Minibinder design against a DUF3343 domain-containing protein

The target is a DUF3343 domain-containing protein from Oceanirhabdus.

Target sequence, possibly a single domain: MINEVEYIVILASNNYASLLYKKLLGRKCKITFISAPRSIARSCKKAIKFYKRDLNIVKQEIKNNKLKSKGIYKIEIKNKKINYVLVG

Starting minibinder: SKIKKERFQRRYRRISRKARQYLKEGSASPSQIFEIVQEVKSLLQPFSSIPLVQNELEQIDQKKSWTLSDLRELVDDLNDLYEDRKDEMLKQIQ

Predicted complex (target, then binder):
């Protein structure tokens, strides 16, 4: 069982999210394509969930492909509630 | 190539404006939606060397049928792509 800290990145558009997803799969990252949590995104934006071990790779691919991020959030469990903490 | 660049930008605005009018009305026939999709493809195809443009074109080709909701998504994606890559696209116009 892996209890690694999870992160999500929200992209400016679904096209950006789709491209980033493909790039991260090519880097062998373990990722999940999800709908962004409503607490941090106003519309049905797409997001990518990933593990802390891949954080630098995710940042690198965003930069390399000139993508626009709406934020990278750390997923925390606090008092049995899920919290999203903006980290970049 | 100033005239060609202006024609490209005008064509983008025309496509976007037409599509947004259908979305505002809340109705468009399947043939009207298909026409917009083909216009978007034609607008973007010369710039497929830009990775984000190629990715959009691939996503468009994967969809076999289009609802009004799909049109809204397409128009939003087109607007973001245009604003973020228009300088690259304009640079390629001779």
């Amino acid at each position: 069982m892996i209890n690694e800290v999870e992160y999500i990145v929200i992209l400016a558009s679904n096209n950006y999210a789709s491209l980033l997803y493909k790039k991260l799969l090519g880097r062998k990252c373990k990722i999940t394509f999800i709908s962004a949590p409503r607490s941090i995104a106003r519309s049905c934006k797409k997001a990518i969930k990933f593990y802390k071990r891949d954080l630098n790779i995710v940042k690198q691919e965003i930069k390399n492909n000139k993508l626009k991020s709406k934020g990278i959030y750390k997923i925390e469990i606090k008092n049995k509630k899920i919290n999203y903490v903006l980290v970049g | 190539s100033k005239i060609k660049k202006e024609r490209f930008q005008r064509r983008y605005r025309r496509i976007s404006r037409k599509a947004r009018q259908y979305l505002k009305e809340g109705s468009a026939s399947p043939s009207q939606i298909f026409e917009i999709v083909q216009e978007v493809k034609s607008l973007l195809q010369p710039f497929s060397s830009i990775p984000l443009v190629q990715n959009e074109l691939e996503q468009i080709d994967q969809k076999k049928s289009w609802t009004l909701s799909d049109l809204r998504e397409l128009v939003d994606d087109l607007n973001d792509l245009y604003e973020d890559r228009k300088d690259e696209m304009l640079k390629q116009i001779q």

All structures and outcomes here are computed predictions, with no experimental check.

The first variant makes the swaps p.Asp77Glu and p.Arg85Leu in the starting design, the initial baseline, and ranks far worse. Both sit in binder helix 4, where Asp77 only grazes the target but Arg85 hydrogen-bonds to the backbone of target Asn65 and Lys66 and rests against the latter. The altered binder cannot be placed reliably, and this pair alone does not show which swap is responsible.

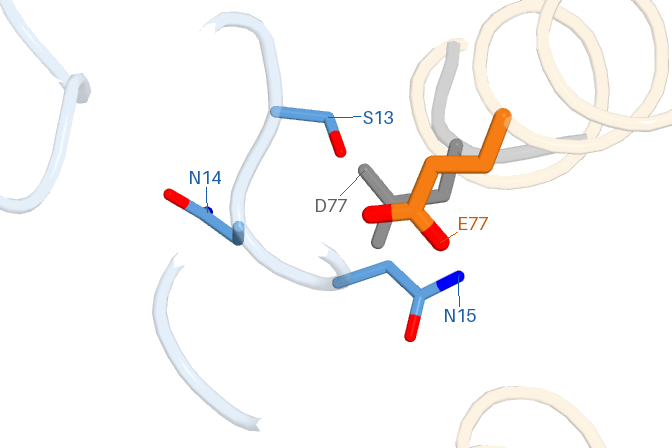
Binder swap p.Asp77Glu, with the old side chain in gray, the new one in orange and target Ser13, Asn14 and Asn15 in blue. Throughout, dashed lines are the polar contacts of just the one model drawn; the text counts only contacts that most of the models share.

Combining p.Asp84Asn with p.Arg85Gln is predicted to weaken binding. Binder Asp84 has a hydrogen bond to target Tyr16 and a salt bridge to target Lys68. Asn84 still leans on Tyr16 but trades those bonds for one to the target's Lys66 backbone, while Gln85 makes no lasting contact. A new contact between binder Leu52 and target Leu67 comes with the loss of its packing against target Asn15.

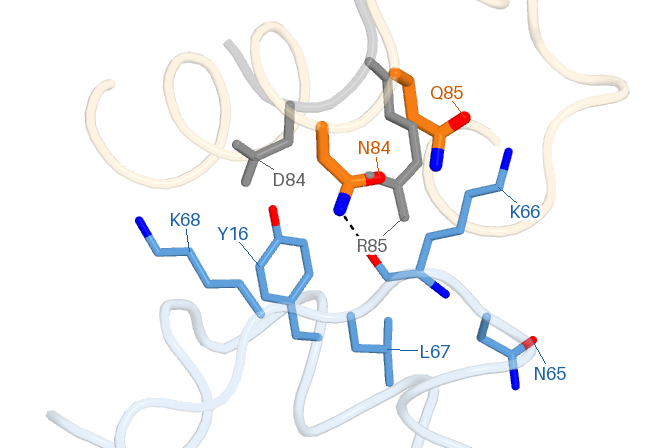
Swaps p.Asp84Asn and p.Arg85Gln beside target Tyr16 and Asn65 through Lys68.

On its own, p.Arg85Leu gives a far poorer predicted binder. A leucine side chain cannot donate hydrogen bonds to the target backbone at Asn65 and Lys66, and no convincing complex emerges. Arginine appears to be an anchor, and its loss would be enough to account for the first variant's result.

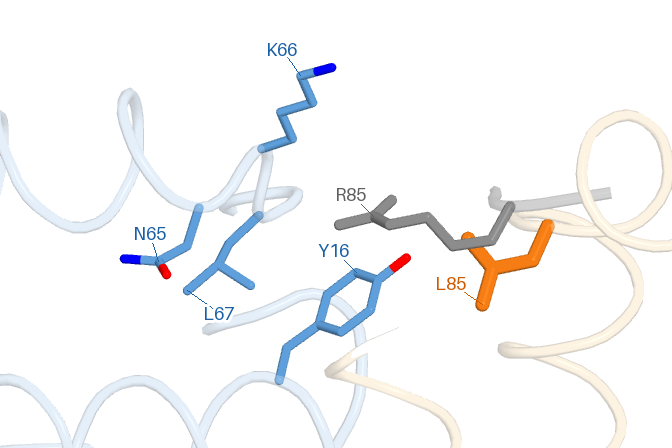
Swap p.Arg85Leu with target Tyr16, Asn65, Lys66 and Leu67.

The pair p.Gln59Tyr and p.Glu73Gln is predicted to be harmless, though it brings no gain and is not kept. In binder helix 3, Gln59 hydrogen-bonds to target Asn15 and Ser18, whereas Tyr59 finds no steady partner. In helix 4, the hydrogen bond from Glu73 to target Asn14 fades to a light touch. These polar contacts therefore look dispensable.

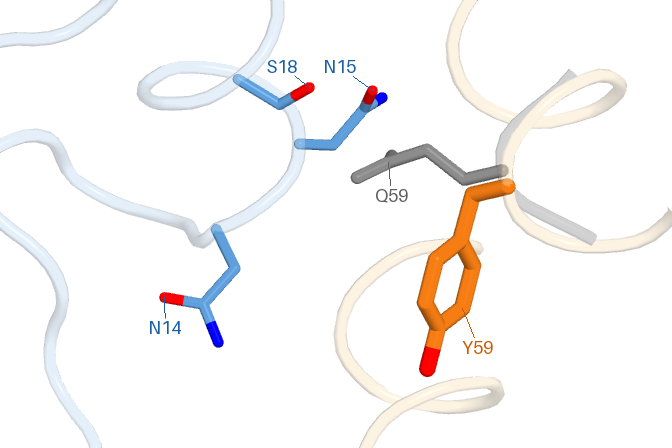
Swap p.Gln59Tyr near target Asn14, Asn15 and Ser18.

With p.Asn55Gln and p.Asp77Glu, the design ranks far worse. Binder Asn55, in helix 3, hydrogen-bonds to target Asn15, Ser18 and Lys22, including the Asn15 backbone, and lies against target Leu19. The variant has no dependable binding geometry. An extra methylene could push the amide out of this network, although Glu77 may also contribute.

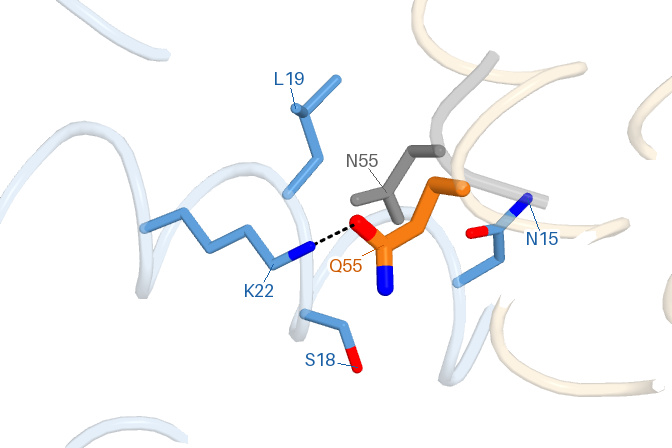
Swap p.Asn55Gln among target Asn15, Ser18, Leu19 and Lys22.

Taken alone, p.Asp84Asn ranks about level with the baseline, which stays unchanged. Binder Asn84 keeps both the packing and the hydrogen bond with target Tyr16, and bonds to the target's Lys66 backbone in place of the Lys68 salt bridge. The negative charge seems optional, which points to p.Arg85Gln as the likelier cause of the earlier pair's decline.

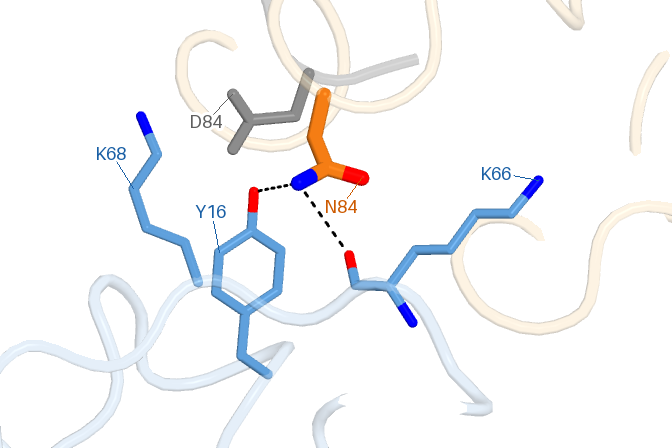
Swap p.Asp84Asn with target Tyr16, Lys66 and Lys68.

At the same position, p.Asp84Glu is predicted to diminish binding. The longer acid retains the salt bridge to target Lys68 and still touches target Tyr16, but no longer hydrogen-bonds to it. Binder Asn55 and Glu56 also lose hydrogen bonds, to target Ser18 and Asn15 respectively. Side-chain length appears to matter more here than charge.

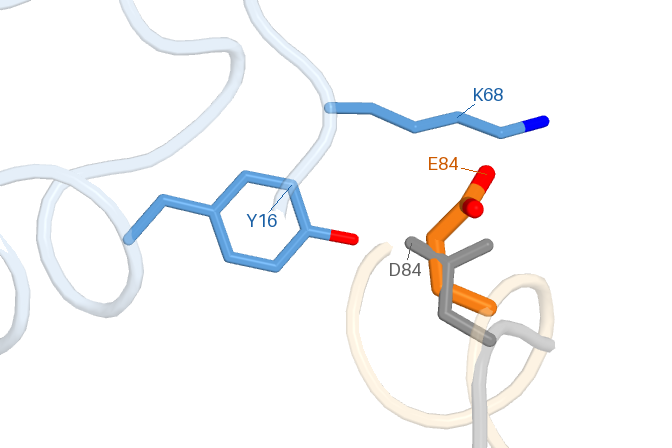
Swap p.Asp84Glu next to target Tyr16 and Lys68.

The swap p.Arg85Lys is predicted to weaken binding sharply. The positive charge survives, yet the binder no longer settles into a reliable position. A plausible reason is that the target backbone at Asn65 and Lys66 suits arginine's broad guanidinium group, which can bridge neighboring carbonyls more readily than lysine's compact amine.

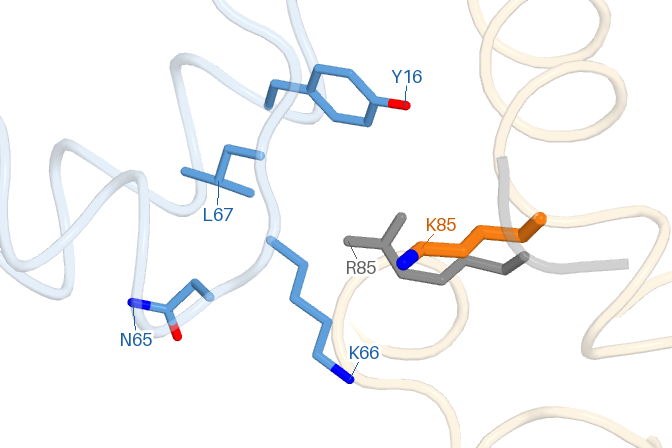
Swap p.Arg85Lys alongside target Tyr16, Asn65, Lys66 and Leu67.

A variant carrying p.Asn55Pro and p.Glu56Val ranks far worse. In the baseline both binder residues engage target Asn15, and after the swaps the complex is too uncertain to describe. Proline removes the side-chain amide and tends to disrupt helices, and branched valine is a poor helix former too, so helix 3 itself may suffer.

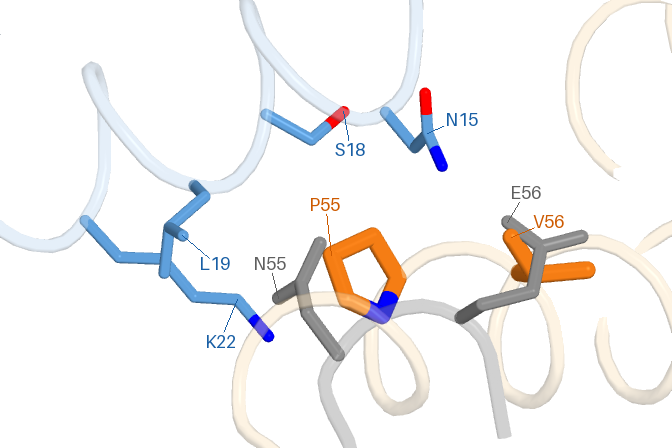
Swaps p.Asn55Pro and p.Glu56Val with target Asn15, Ser18, Leu19 and Lys22.

Together, p.Glu58Leu and p.Gln59Phe are predicted to be very harmful. The new side chains cannot reproduce binder Glu58's salt bridge to target Lys22 or Gln59's hydrogen bonds, and no trustworthy arrangement is found. Since an aromatic residue is tolerated at position 59 in an earlier variant, suspicion falls on the loss of Glu58, but that swap is not tested alone.

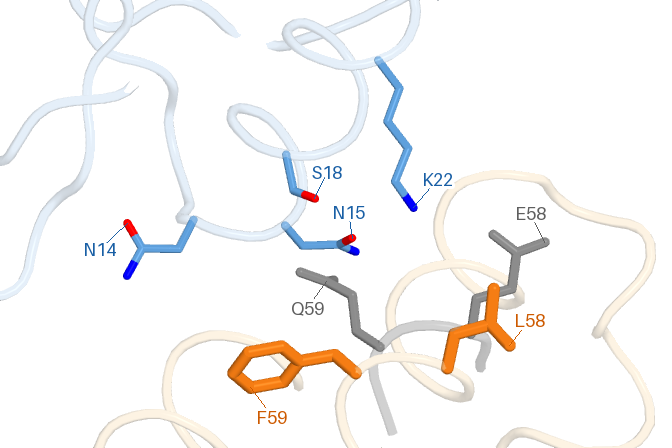
Swaps p.Gln59Phe and p.Glu58Leu near target Asn14, Asn15, Ser18 and Lys22.

Reversing a charge with p.Glu73Arg is predicted to be harmless, and the baseline stands. Binder Arg73 merely brushes target Asn14, where the glutamate makes a hydrogen bond. As with glutamine at this position, giving up that bond seems to cost little.

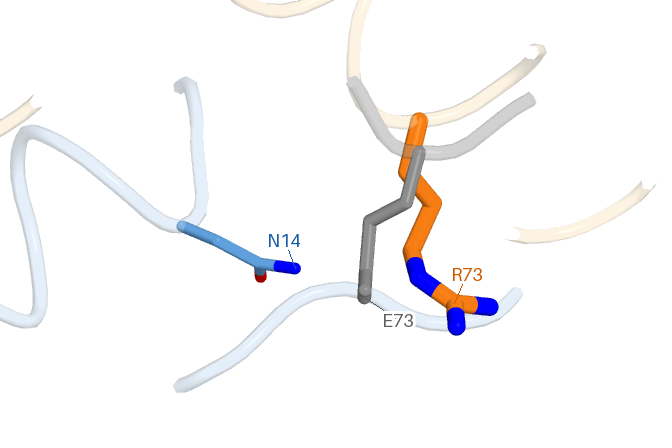
Swap p.Glu73Arg beside target Asn14.

The variant with p.Leu52Thr and p.Asp77Gln is a poorer predicted binder. Binder Leu52, in helix 3, nestles against target Asn15, Tyr16 and Leu19. The smaller Thr52 keeps the main-chain hydrogen bond to Asn15 but packs only with Tyr16, and binder Asn55, Glu56 and Gln59 lose hydrogen bonding as well. Position 77 stays marginal, so reduced hydrophobic packing is the likelier, though unproven, cause.

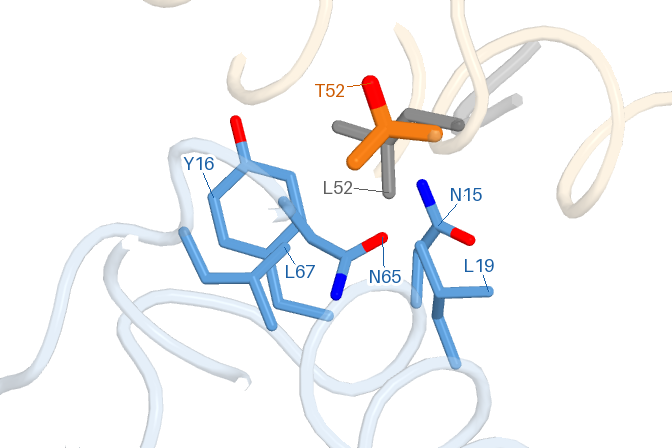
Swap p.Leu52Thr with target Asn15, Tyr16, Leu19, Asn65 and Leu67.

Introducing p.Glu58Phe and p.Asp84Tyr is predicted to diminish binding greatly. Bulky rings replace the binder acids that pair with target Lys22 and Lys68, and the binder's placement becomes unreliable. Charge appears unnecessary at position 84, so crowding near target Tyr16, loss of the Lys22 salt bridge, or both may be responsible.

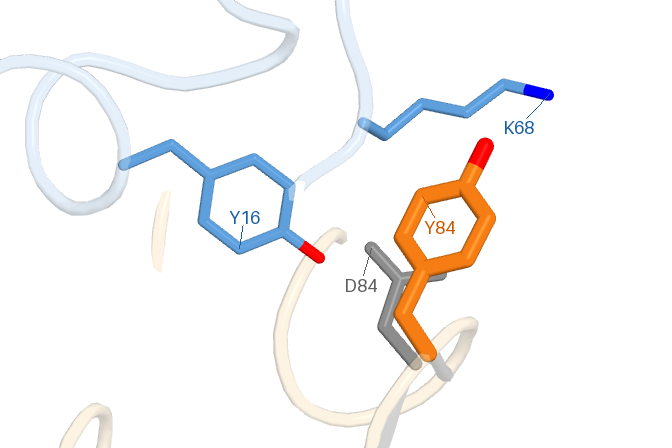
Swap p.Asp84Tyr near target Tyr16 and Lys68.

The single swap p.Gln59Met is predicted to strengthen binding and becomes the baseline. In place of glutamine's hydrogen bonds, binder Met59 lies across target Asn14, Asn15 and Ser18. A flexible nonpolar chain may follow this surface better than a rigid ring, while paying less than an amide to shed its water. Even polar target residues can offer a useful packing surface.

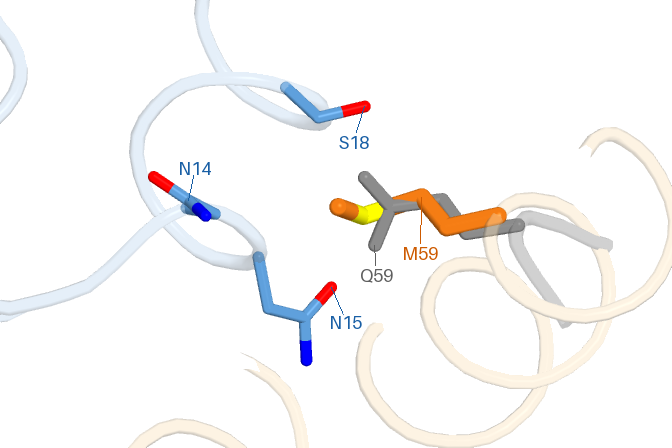
Swap p.Gln59Met with target Asn14, Asn15 and Ser18.

Adding p.Glu56Leu and p.Val75Ile is predicted to be helpful, and both are carried forward. Binder Leu56 rests on target Asn15 as the glutamate does, and regains a main-chain hydrogen bond to it that the Met59 baseline lacks. Binder Asn55 and Asp77 pick up packing against target Ser18 and Asn15 respectively. Position 75 has no stable target contact before or after, but an indirect contribution cannot be excluded.

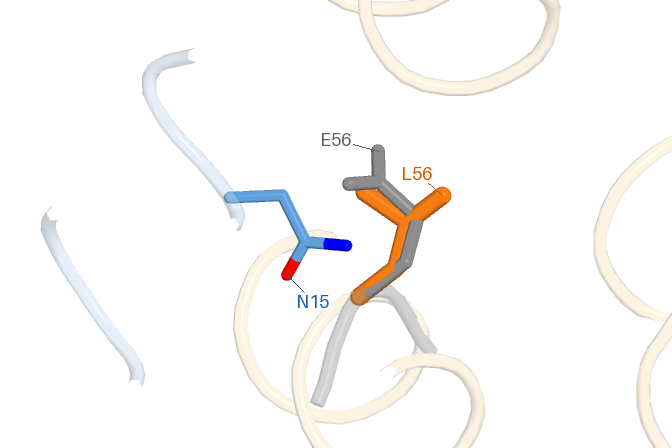
Swap p.Glu56Leu beside target Asn15.

Next, p.Leu52Tyr with p.Leu56His ranks far worse than the new baseline. Both binder leucines sit against target Asn15, and Leu52 also reaches target Tyr16 and Leu19. With the rings in their place, no credible complex is modelled. Larger, more polar side chains may fit this patch badly, although their separate effects are unknown.

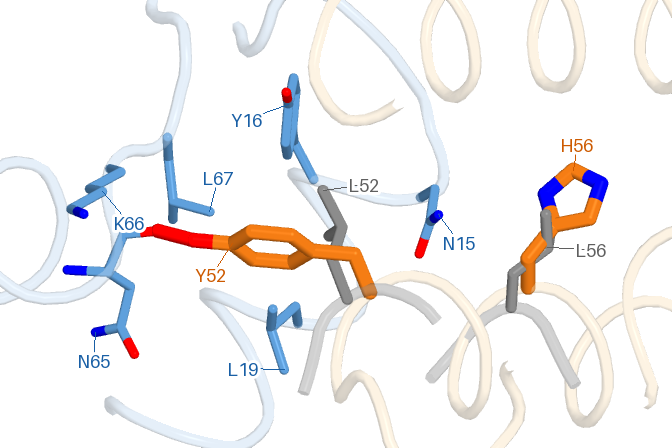
Swaps p.Leu52Tyr and p.Leu56His with target Asn15, Tyr16, Leu19 and Asn65 through Leu67.

In helix 4, p.Asp76Glu and p.Asp80Ile are predicted to boost binding, and both join the baseline. Binder Glu76 forms a salt bridge with target Lys45 that the shorter aspartate does not make. Where Asp80 touches only target Ser13, Ile80 also covers target Ala12 and Tyr16. Elsewhere, binder Glu73 pairs with Lys45 and Leu52 meets target Leu67, while Asn55 loses its packing with target Ser18. Longer reach and nonpolar burial are both plausible sources of the gain.

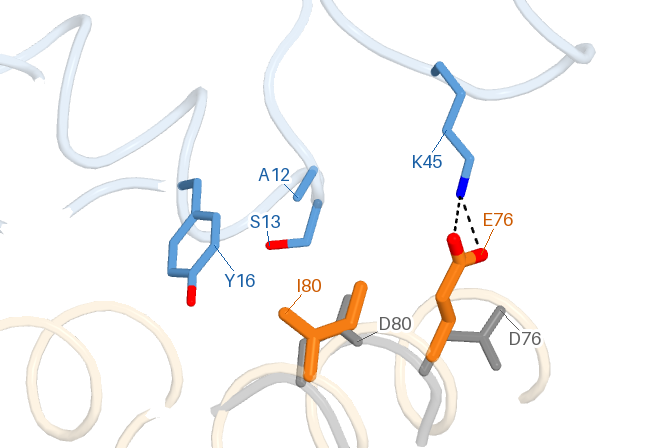
Swaps p.Asp80Ile and p.Asp76Glu near target Ala12, Ser13, Tyr16 and Lys45.

Pairing p.Asn55Arg with p.Leu81Gly yields a far poorer predicted binder. Its position on the target is unresolved. Arginine is probably too long for the hydrogen-bond network of binder Asn55. Binder Leu81 hardly touches target Asn15, but glycine there could destabilize helix 4, so either swap may be at fault.

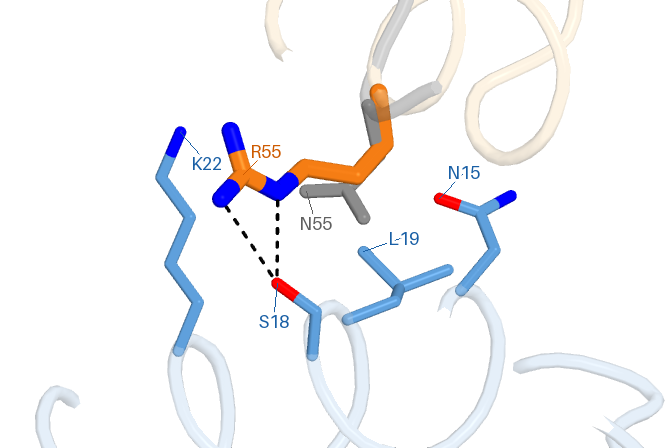
Swap p.Asn55Arg among target Asn15, Ser18, Leu19 and Lys22.

The combination of p.Asn55Met and p.Arg85Lys is predicted to weaken binding severely. Binder Met55 lies against target Asn15, Ser18 and Leu19 but makes none of asparagine's hydrogen bonds, and Lys85 fails to hold the target backbone. Binder Leu52 and Leu56 lose packing too. Because p.Arg85Lys is very harmful alone in the earlier prediction, the cost of methionine remains uncertain.

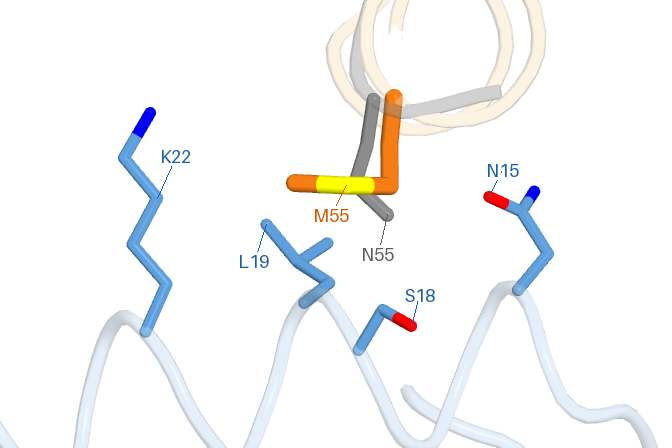
Swap p.Asn55Met with target Asn15, Ser18, Leu19 and Lys22.

The best design carries p.Glu56Leu, p.Gln59Met, p.Val75Ile, p.Asp76Glu and p.Asp80Ile. It ranks far better than the start, and its interface is predicted with confidence.

Final sequence: SKIKKERFQRRYRRISRKARQYLKEGSASPSQIFEIVQEVKSLLQPFSSIPLVQNLLEMIDQKKSWTLSDLRELIEDLNILYEDRKDEMLKQIQ

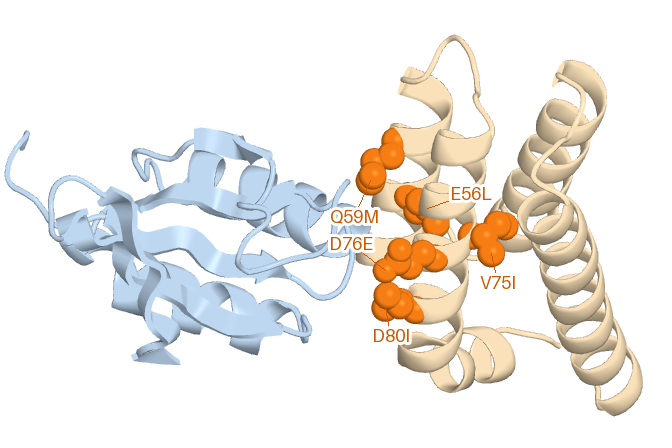
The whole final complex, with the target in pale blue, the binder in pale orange and side chains that differ from the start as orange spheres.

Against this target, the predictions favor precise polar anchors on binder helices 3 and 4, with nonpolar packing around them. The clearest anchor is Arg85, which bonds to the backbone of target Asn65 and Lys66 and is not replaceable even by lysine. Binder Asn55 ties together target Asn15, Ser18 and Lys22, and every variant that replaces it ranks far worse, though each includes a second swap. Position 84 favors a short aspartate or asparagine able to hydrogen-bond to target Tyr16.

Around these anchors, the favored side chains are nonpolar and nonaromatic: Leu52 against target Tyr16, Leu19 and Leu67, Leu56 and Met59 around target Asn15, and Ile80 over target Ala12, Ser13 and Tyr16. Acids meet the target's lysines, with binder Glu58 at Lys22 and Glu73 and Glu76 at Lys45, although their individual worth is less certain. The predictions argue against replacing Arg85 or Asn55 and against lengthening residue 84. On the weaker evidence of paired swaps, they also discourage shrinking Leu52, placing rings at positions 52, 56, 58 or 84, and putting proline or glycine into the contact helices.